Designing a minibinder against a DUF6884 domain protein

An exposed β-strand poses a particular chemical problem. Its backbone offers hydrogen bonds that almost any partner strand could make, but water makes them too, so a binder also needs side chains that suit the neighboring surface. Here that surface belongs to a DUF6884 domain-containing protein from Ignicoccus, and the sequence may be just one domain of it. Every structure and binding effect below is a computed prediction, with no experimental measurement behind it.

Target sequence: MNGLVITNCTKRKRSFRGPAKEIYMGSVRNLFRLAEEMGLHCYVLSAKYGLIRCDETIEPYDSYVKDLNEMELIELKEKVRRRCNEVRGPWDLVITNLSSSYAPLLDCEIVTERALIIGTRPPKLSSSQEVAYSFKTLGERNKLLGNVRELLSNLLSS

Starting binder, 64 residues: MPRSRDVRFVLYEAGGEEYLAVIVTVRDRDGRTIRIRNRIRYTPDTTDAEIRRMRLAALRAARR

A model of the two together, with the target as the first chain:
Amino acid sequence: MNGLVITNCTKRKRSFRGPAKEIYMGSVRNLFRLAEEMGLHCYVLSAKYGLIRCDETIEPYDSYVKDLNEMELIELKEKVRRRCNEVRGPWDLVITNLSSSYAPLLDCEIVTERALIIGTRPPKLSSSQEVAYSFKTLGERNKLLGNVRELLSNLLSS
Amino acid sequence: MPRSRDVRFVLYEAGGEEYLAVIVTVRDRDGRTIRIRNRIRYTPDTTDAEIRRMRLAALRAARR
């Protein structure tokens, strides 16, 4: 299976330099684990670094997309665009976990057969089958991420 | 607000191709949603059986 996971960064981060997947805290780690177990390509959409692989070494940071001014947002979009060729596809499966502030930044002409979307605002994707789960609170998002294998199983067995 | 299920069909064009999509939206009493969208290419050769399979797959995905 040729698959892709893209998730936005978390606000809570470890305080040491290291691989992105080891820096971001919380339920997003369920996605990192899933990607490793299934051999999926894994990317983080970072408010500071743009689109990065989950295994890239980064410095911890305190940026949040809602705190960016207009020029900073333009610069972030350009950082994301520089790596769009790495995520364009086509894929068999794309999993996204993007809040409404981050979803619009992912404008990479991504093509996939199936998409599992965790987030109220879907990113721009071209897909044949997709399932989107909304959330209103961090707790609801954490519950969805804790059950991500079940959500994926539902998509794949349909 | 009680839990609800909405099923819609949409015929549309994208990239020079015509598509038939089924959209199933499940809403819980808190307004959280599960949205399923399956599509197939829609041509004169598209069969009722293909449309039925697409719809049934979406309905299965909507179950919890």

The binder's third strand, from R32 to R39, lies along a target strand running from Q129 to Y133 and the loops at either end. Nearby target helices carry E140, N154, L155 and S157. All substitutions are in the binder, and each round is made from and compared with the working design, the best so far.

Round 1 makes R35K and R39L. R35 pairs its backbone with target A132, while R39 pairs with target S128 and hydrogen-bonds to the backbone of S127. This form is predicted to perform far worse than the working design, and no reliable complex emerges. Leucine cannot donate side-chain hydrogen bonds as arginine can, which may matter beside a serine-rich loop, but either change could be responsible.

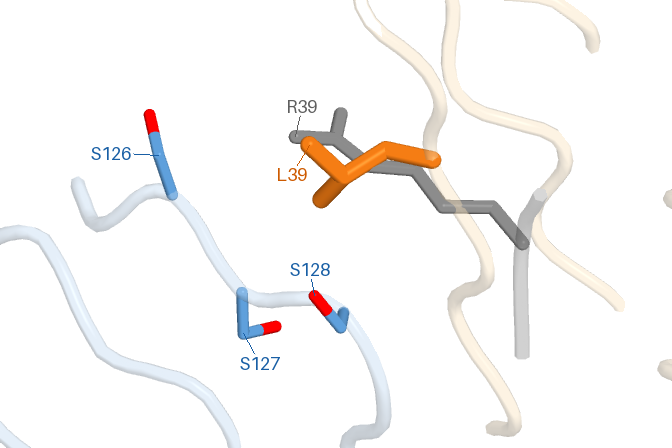
R39L beside target S126, S127 and S128, with the old side chain gray, the new one orange and target residues blue. In every panel, a dashed line is a polar contact in that particular model; the text counts only contacts that most of the models share.

Round 2 makes I34R, replacing a strand residue that rests against target Y133. The model expects binding to fall sharply, and cannot place the binder with confidence. Arginine's broad guanidinium group may fit poorly here, though there are no contacts to confirm this.

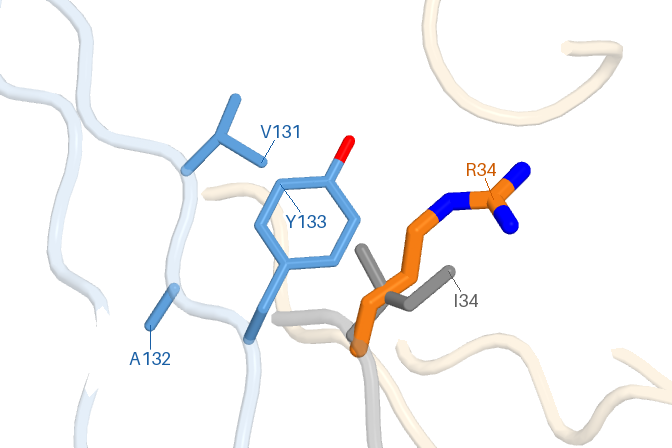
I34R near target V131, A132 and Y133.

Round 3 makes R32N at the start of the strand, where the arginine lies against target E140. If tested, it should come out far ahead of the working design. N32 hydrogen-bonds to E140, binder R64 now touches target N154, and binder D30 comes close to E140 despite their like charges. The arginine formed no salt bridge, so a short amide with a defined hydrogen bond probably serves better than a long, flexible cation. R32N is carried forward.

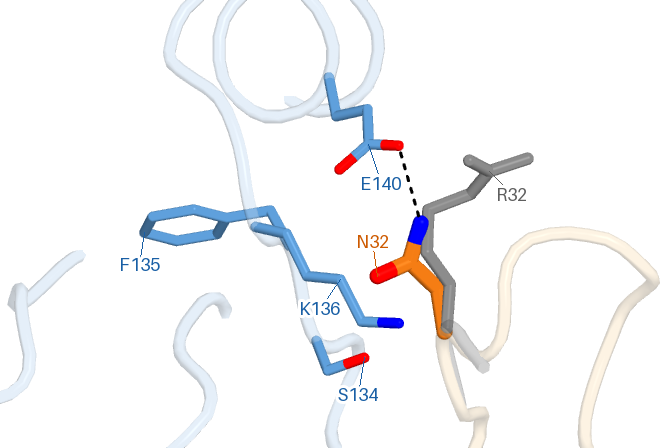
R32N among target S134, F135, K136 and E140.

Round 4 makes T33V and R64Q. T33 hydrogen-bonds to target S134 through both backbone and side chain, and the terminal R64 rests on target N154. This sequence is predicted to bind more loosely. V33 keeps only the backbone pairing, and Q64 just grazes N154. Valine has threonine's shape without its hydroxyl, a plausible source of the loss, although the effects cannot be separated.

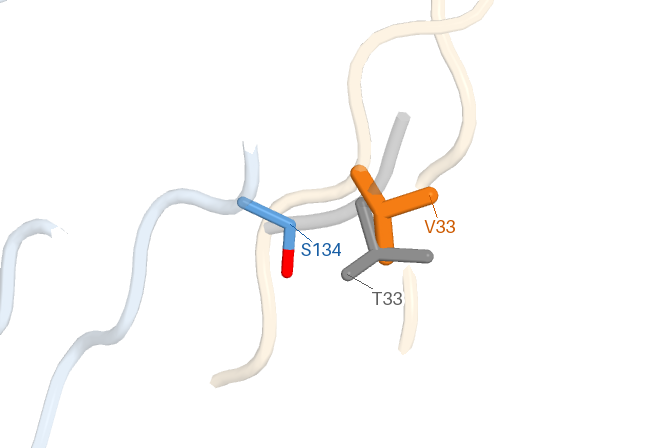
T33V beside target S134.

Round 5 combines T33V, again facing target S134, with I36L, where the strand's isoleucine lies against target V131. The pair is predicted to make binding much worse. L36 still touches V131, but V33 lacks the side-chain hydrogen bond to S134, and binder D30 loses a backbone hydrogen bond to target K136. The missing hydroxyl is again a suspect, as is leucine's weaker preference for strands.

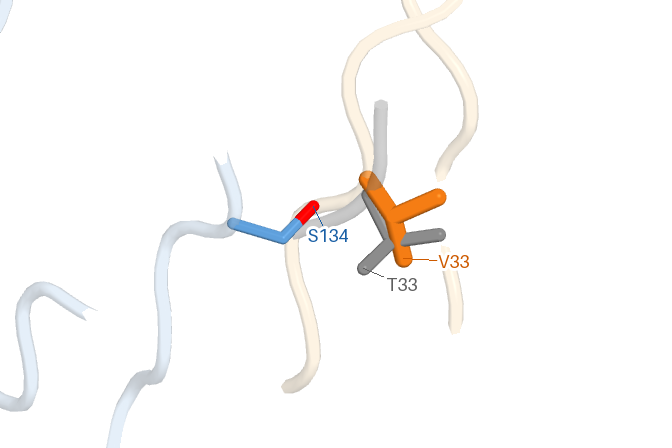
T33V next to target S134.

Round 6 makes R37H and A61E. R37 hydrogen-bonds to target S127 and holds target E130 by backbone pairing, packing and a salt bridge; A61, in the binder's helix, just brushes target S158. Against the target, this form is predicted to perform far worse, with no dependable binding arrangement. Histidine is shorter than arginine and mostly neutral, so it probably cannot do the same work. The new charge at 61 may also hurt.

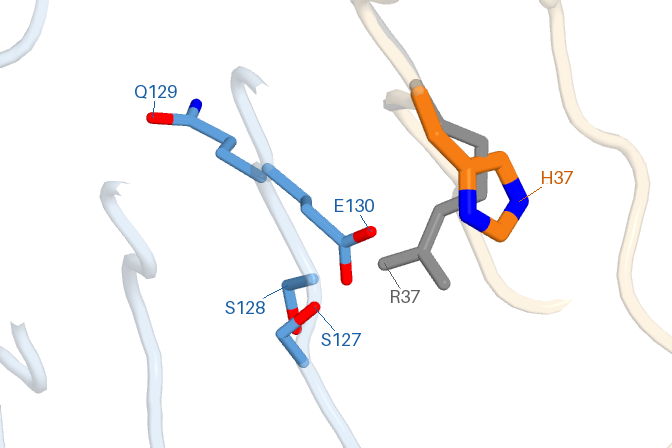
R37H near target S127, S128, Q129 and E130.

Round 7 makes I34K and R64Q, replacing residues that touch target Y133 and N154 respectively. The model expects binding to rise. K34 lies across both V131 and Y133, while Q64 stays on N154 and adds a hydrogen bond to target S157. Lysine's slim hydrocarbon chain may cover this patch while its charge stays in water. Given the arginine result, positive charge alone is not what position 34 needs. Neither substitution can take sole credit, and both are kept.

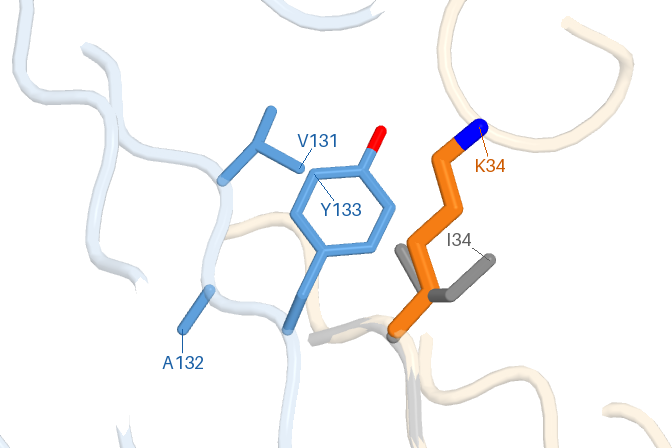
I34K beside target V131, A132 and Y133.

Round 8 makes L20V and N38F. L20, in the second strand, has no lasting target contact, and N38, in the third, touches target Q129. If tested, this pair should come out ahead of the working design. V20 remains away from the target, while F38 reaches Q129, L155 and S158. The ring plausibly buries more surface, offsetting the loss of R37's packing against E130 and Q64's bond to S157, though V20 could help indirectly. Both join the working design.

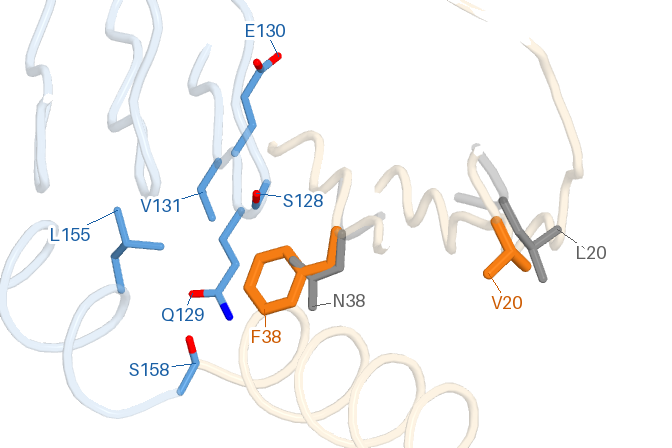
N38F and L20V, with target residues including Q129, V131, L155 and S158.

Round 9 makes N32A, removing an amide that touches target S134 and hydrogen-bonds to target E140. This sequence is predicted to bind more loosely. A32 scarcely reaches S134, the bond to E140 is gone, and binder D30 loses its bond to K136 and its closeness to E140. Being smaller than arginine is apparently not enough: the amide itself seems to secure this end of the strand.

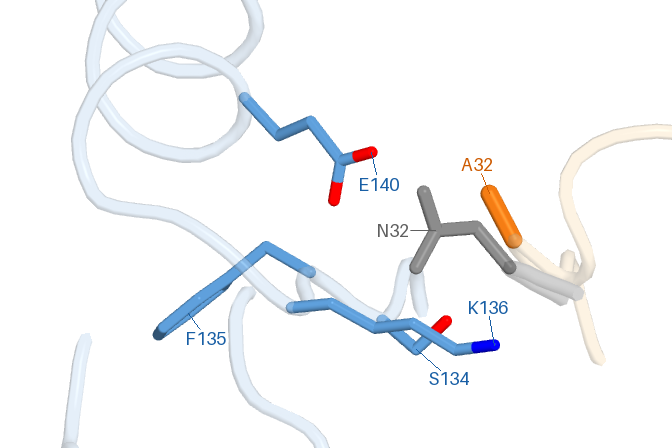
N32A among target S134, F135, K136 and E140.

Round 10 makes K34L and R37N. K34 covers target V131 and Y133, and R37 bonds to target S127 and E130. The pair is predicted to make binding much worse, and the model settles on no clear complex. Asparagine has neither the reach nor the charge for the salt bridge, a likely cause that leaves the effect of L34 unknown.

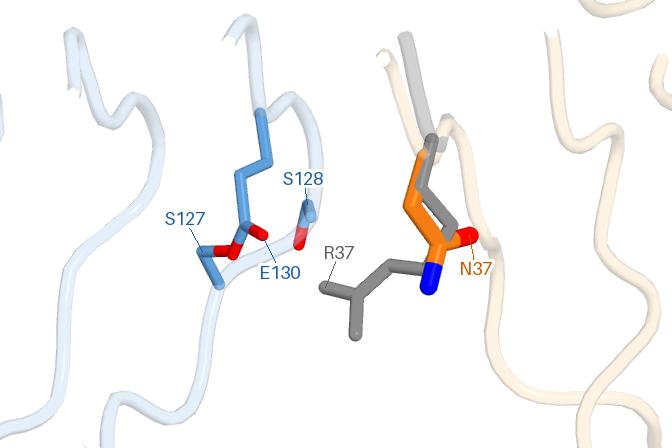
R37N laid onto the earlier design's pose, near target S127, S128 and E130.

Round 11 makes R35H and Q64L. R35 pairs its backbone with target A132, and Q64 rests on target N154. This form is predicted to perform far worse than the working design. The binder sits differently, with H35 pairing with target S134 and L64 touching target E150. A side chain may thus influence how strands line up even where the contact is through backbone, though Q64L could also drive the move.

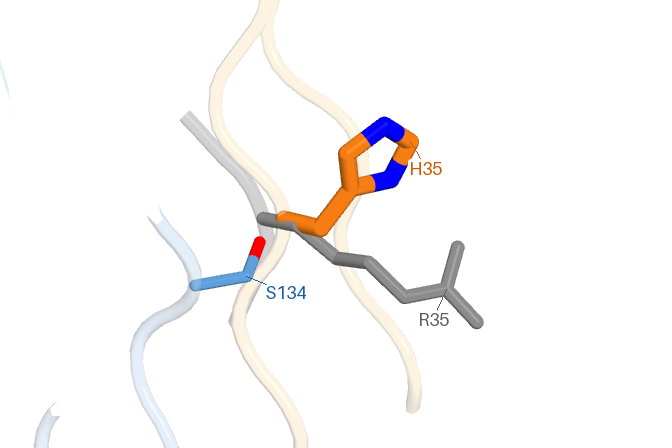
R35H near target S134, with the old binder laid onto the new pose.

Round 12 makes R35Y and F38D, changing the backbone partner of target A132 and the ring that touches target Q129, L155 and S158. The model expects binding to fall steeply and finds no convincing placement. Aspartate would bring a charge that is costly to bury next to L155, but the tyrosine may share the blame.

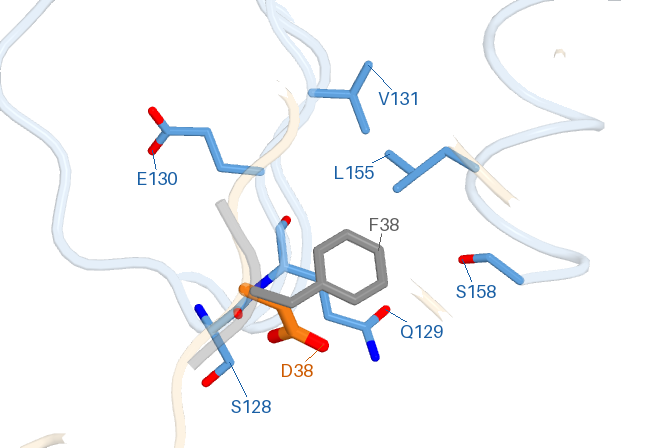
F38D laid onto the earlier design's pose, near target Q129, V131, L155 and S158.

Round 13 makes R29P and A61L. R29 sits in a loop without persistent target contact, and the helical A61 only grazes target S158. If tested, this pair should come out ahead. L61 nestles against target V131, N154 and L155, and binder N32 gains a hydrogen bond to S134 and contact with F135. Leucine probably fills nonpolar space that alanine left open, while P29, still clear of the target, may stiffen the loop. Their shares are unknown, and both are carried forward.

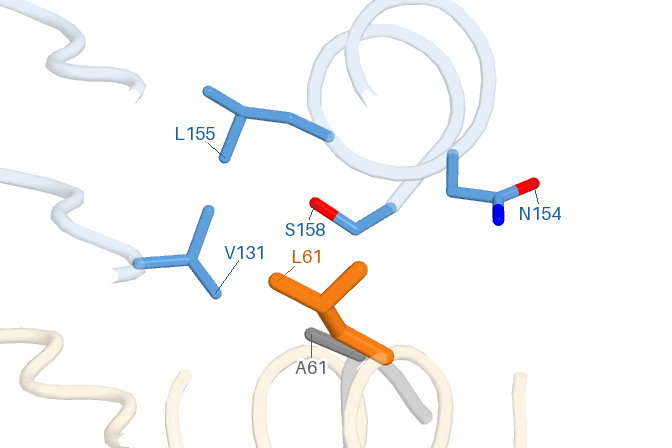
A61L beside target V131, N154, L155 and S158.

Round 14 makes D30Y and R37D. The loop residue D30 makes a backbone hydrogen bond to target K136 and lies near E140, while R37 bonds to target S127 and E130. This sequence is predicted to bind far more loosely, with no trustworthy complex. D37 would face E130 with a like charge, plausibly turning attraction into repulsion; the tyrosine's part is unresolved.

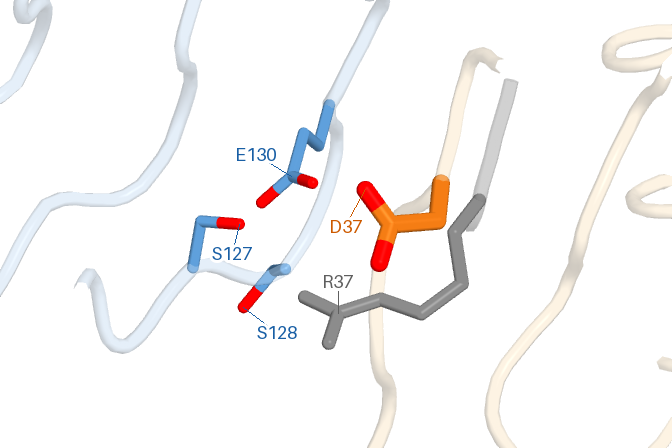
D30Y's companion substitution R37D laid onto the earlier design's pose, near target S127, S128 and E130.

Round 15 makes D30R alone, replacing the aspartate that bonds to target K136 and sits near the acidic E140. It is predicted to leave binding about the same. R30 keeps the backbone bond and forms a salt bridge with E140. The contacts look better than the outcome, perhaps because an exposed ion pair barely repays the cost of shedding water and ordering a long side chain. The working design keeps D30.

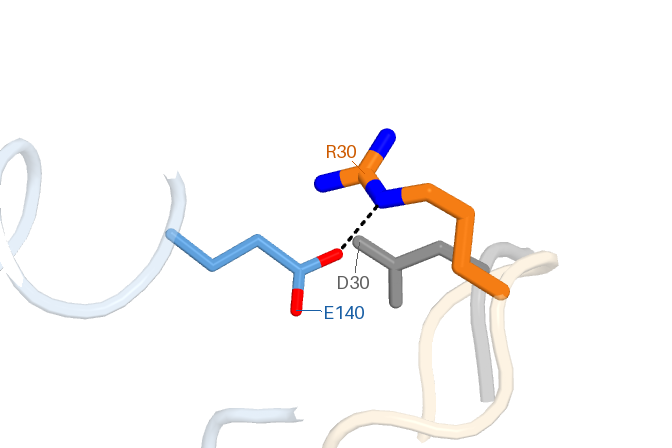
D30R beside target E140.

Round 16 makes K34Y and I36Y. Both old residues touch target V131, and K34 also touches Y133. Against the target, this form is predicted to perform far worse, and its position is uncertain. Residues 34 and 36 point from the same face of the strand, so the bulky rings may crowd each other or the target.

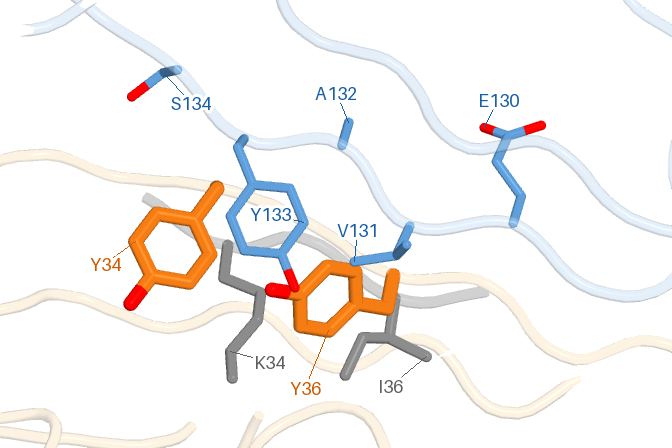
K34Y and I36Y laid onto the earlier design's pose, along target E130 to S134.

Round 17 makes F38L and A57P. F38 contacts target Q129, L155 and S158, and the helical A57 lightly touches S158. The model expects binding to fall. L38 reaches only Q129, P57 has no stable target contact, and binder L61 trades N154 and L155 for S158. Leucine may be too small to replace the ring, and proline may distort the helix carrying L61.

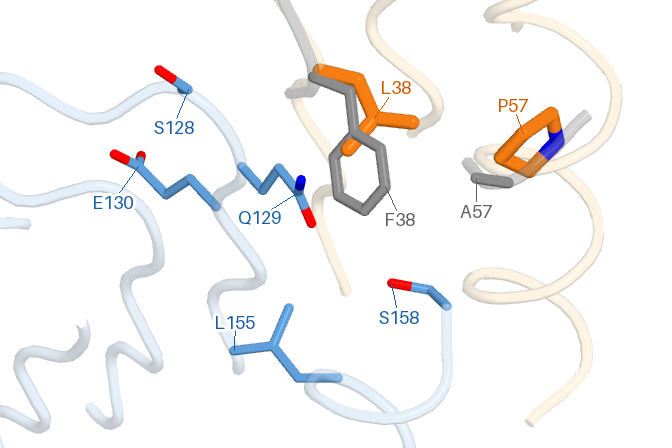
F38L and A57P near target Q129, L155 and S158.

Round 18 makes D30E and R35H. D30 bonds to target K136 near E140, and R35 pairs with target A132. If tested, this pair should come out far behind the working design. The binder slides: H35 pairs with target S134, R37 with A132, and I36 and F38 meet target Y133 and V131. E30 loses steady contact, and N32 lets go of S134 and F135. The same slip appeared in round 11, which points toward H35 without isolating it.

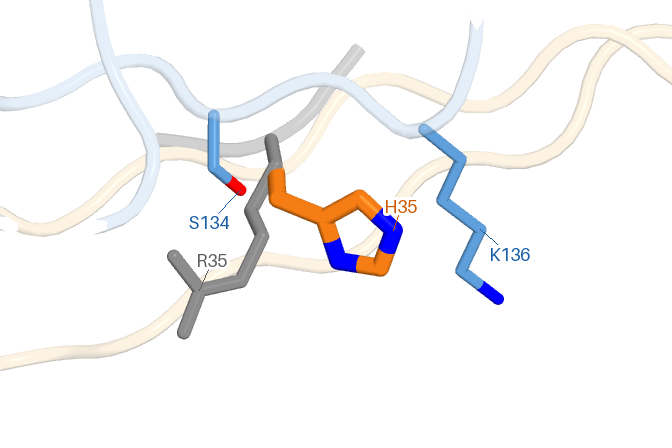
R35H near target S134 and K136, with the old binder laid onto the new pose.

The best design overall is the one from round 13, carrying L20V, R29P, R32N, I34K, N38F, A61L and R64Q. Its interface is modelled with confidence, and it is predicted to bind far better than the start.

Final binder: MPRSRDVRFVLYEAGGEEYVAVIVTVRDPDGNTKRIRFRIRYTPDTTDAEIRRMRLAALRLARQ

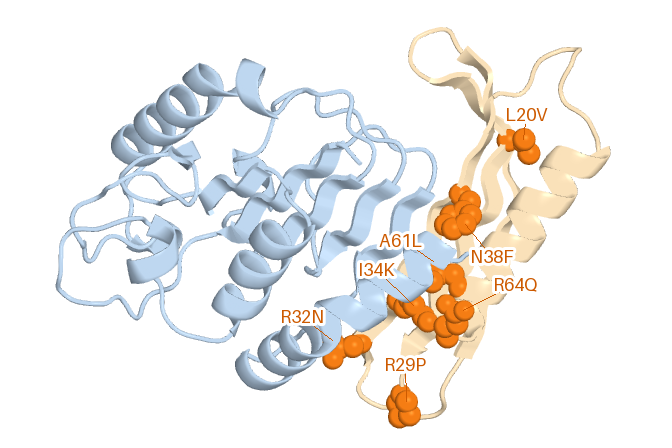
The whole final complex, with the target pale blue, the binder pale orange and side chains that differ from the start as orange spheres.

For this target, the predictions favor a strand held in one alignment, with binder 33, 35, 37 and 39 pairing with target S134, A132, E130 and S128. Its ends want polar groups: asparagine at 32 for target E140 and S134, threonine at 33, and arginines at 37 and 39 for target E130 and the serine loop. Arginine is also the safest choice at 35, though 33, 35, 37 and 39 were only ever changed alongside other positions.

The predictions also favor covering the surface around target V131, Y133 and L155, with a slim lysine at 34, isoleucine at 36, an aromatic ring at 38 and leucine at 61. Glutamine at 64 rests on target N154, and position 30 accepts either aspartate or arginine. They argue against arginine at 34, alanine at 32 and, less certainly, histidine at 35, loss of the hydroxyl at 33 or the arginine at 37, paired tyrosines at 34 and 36, acids at 38 or 61, and proline within the helix.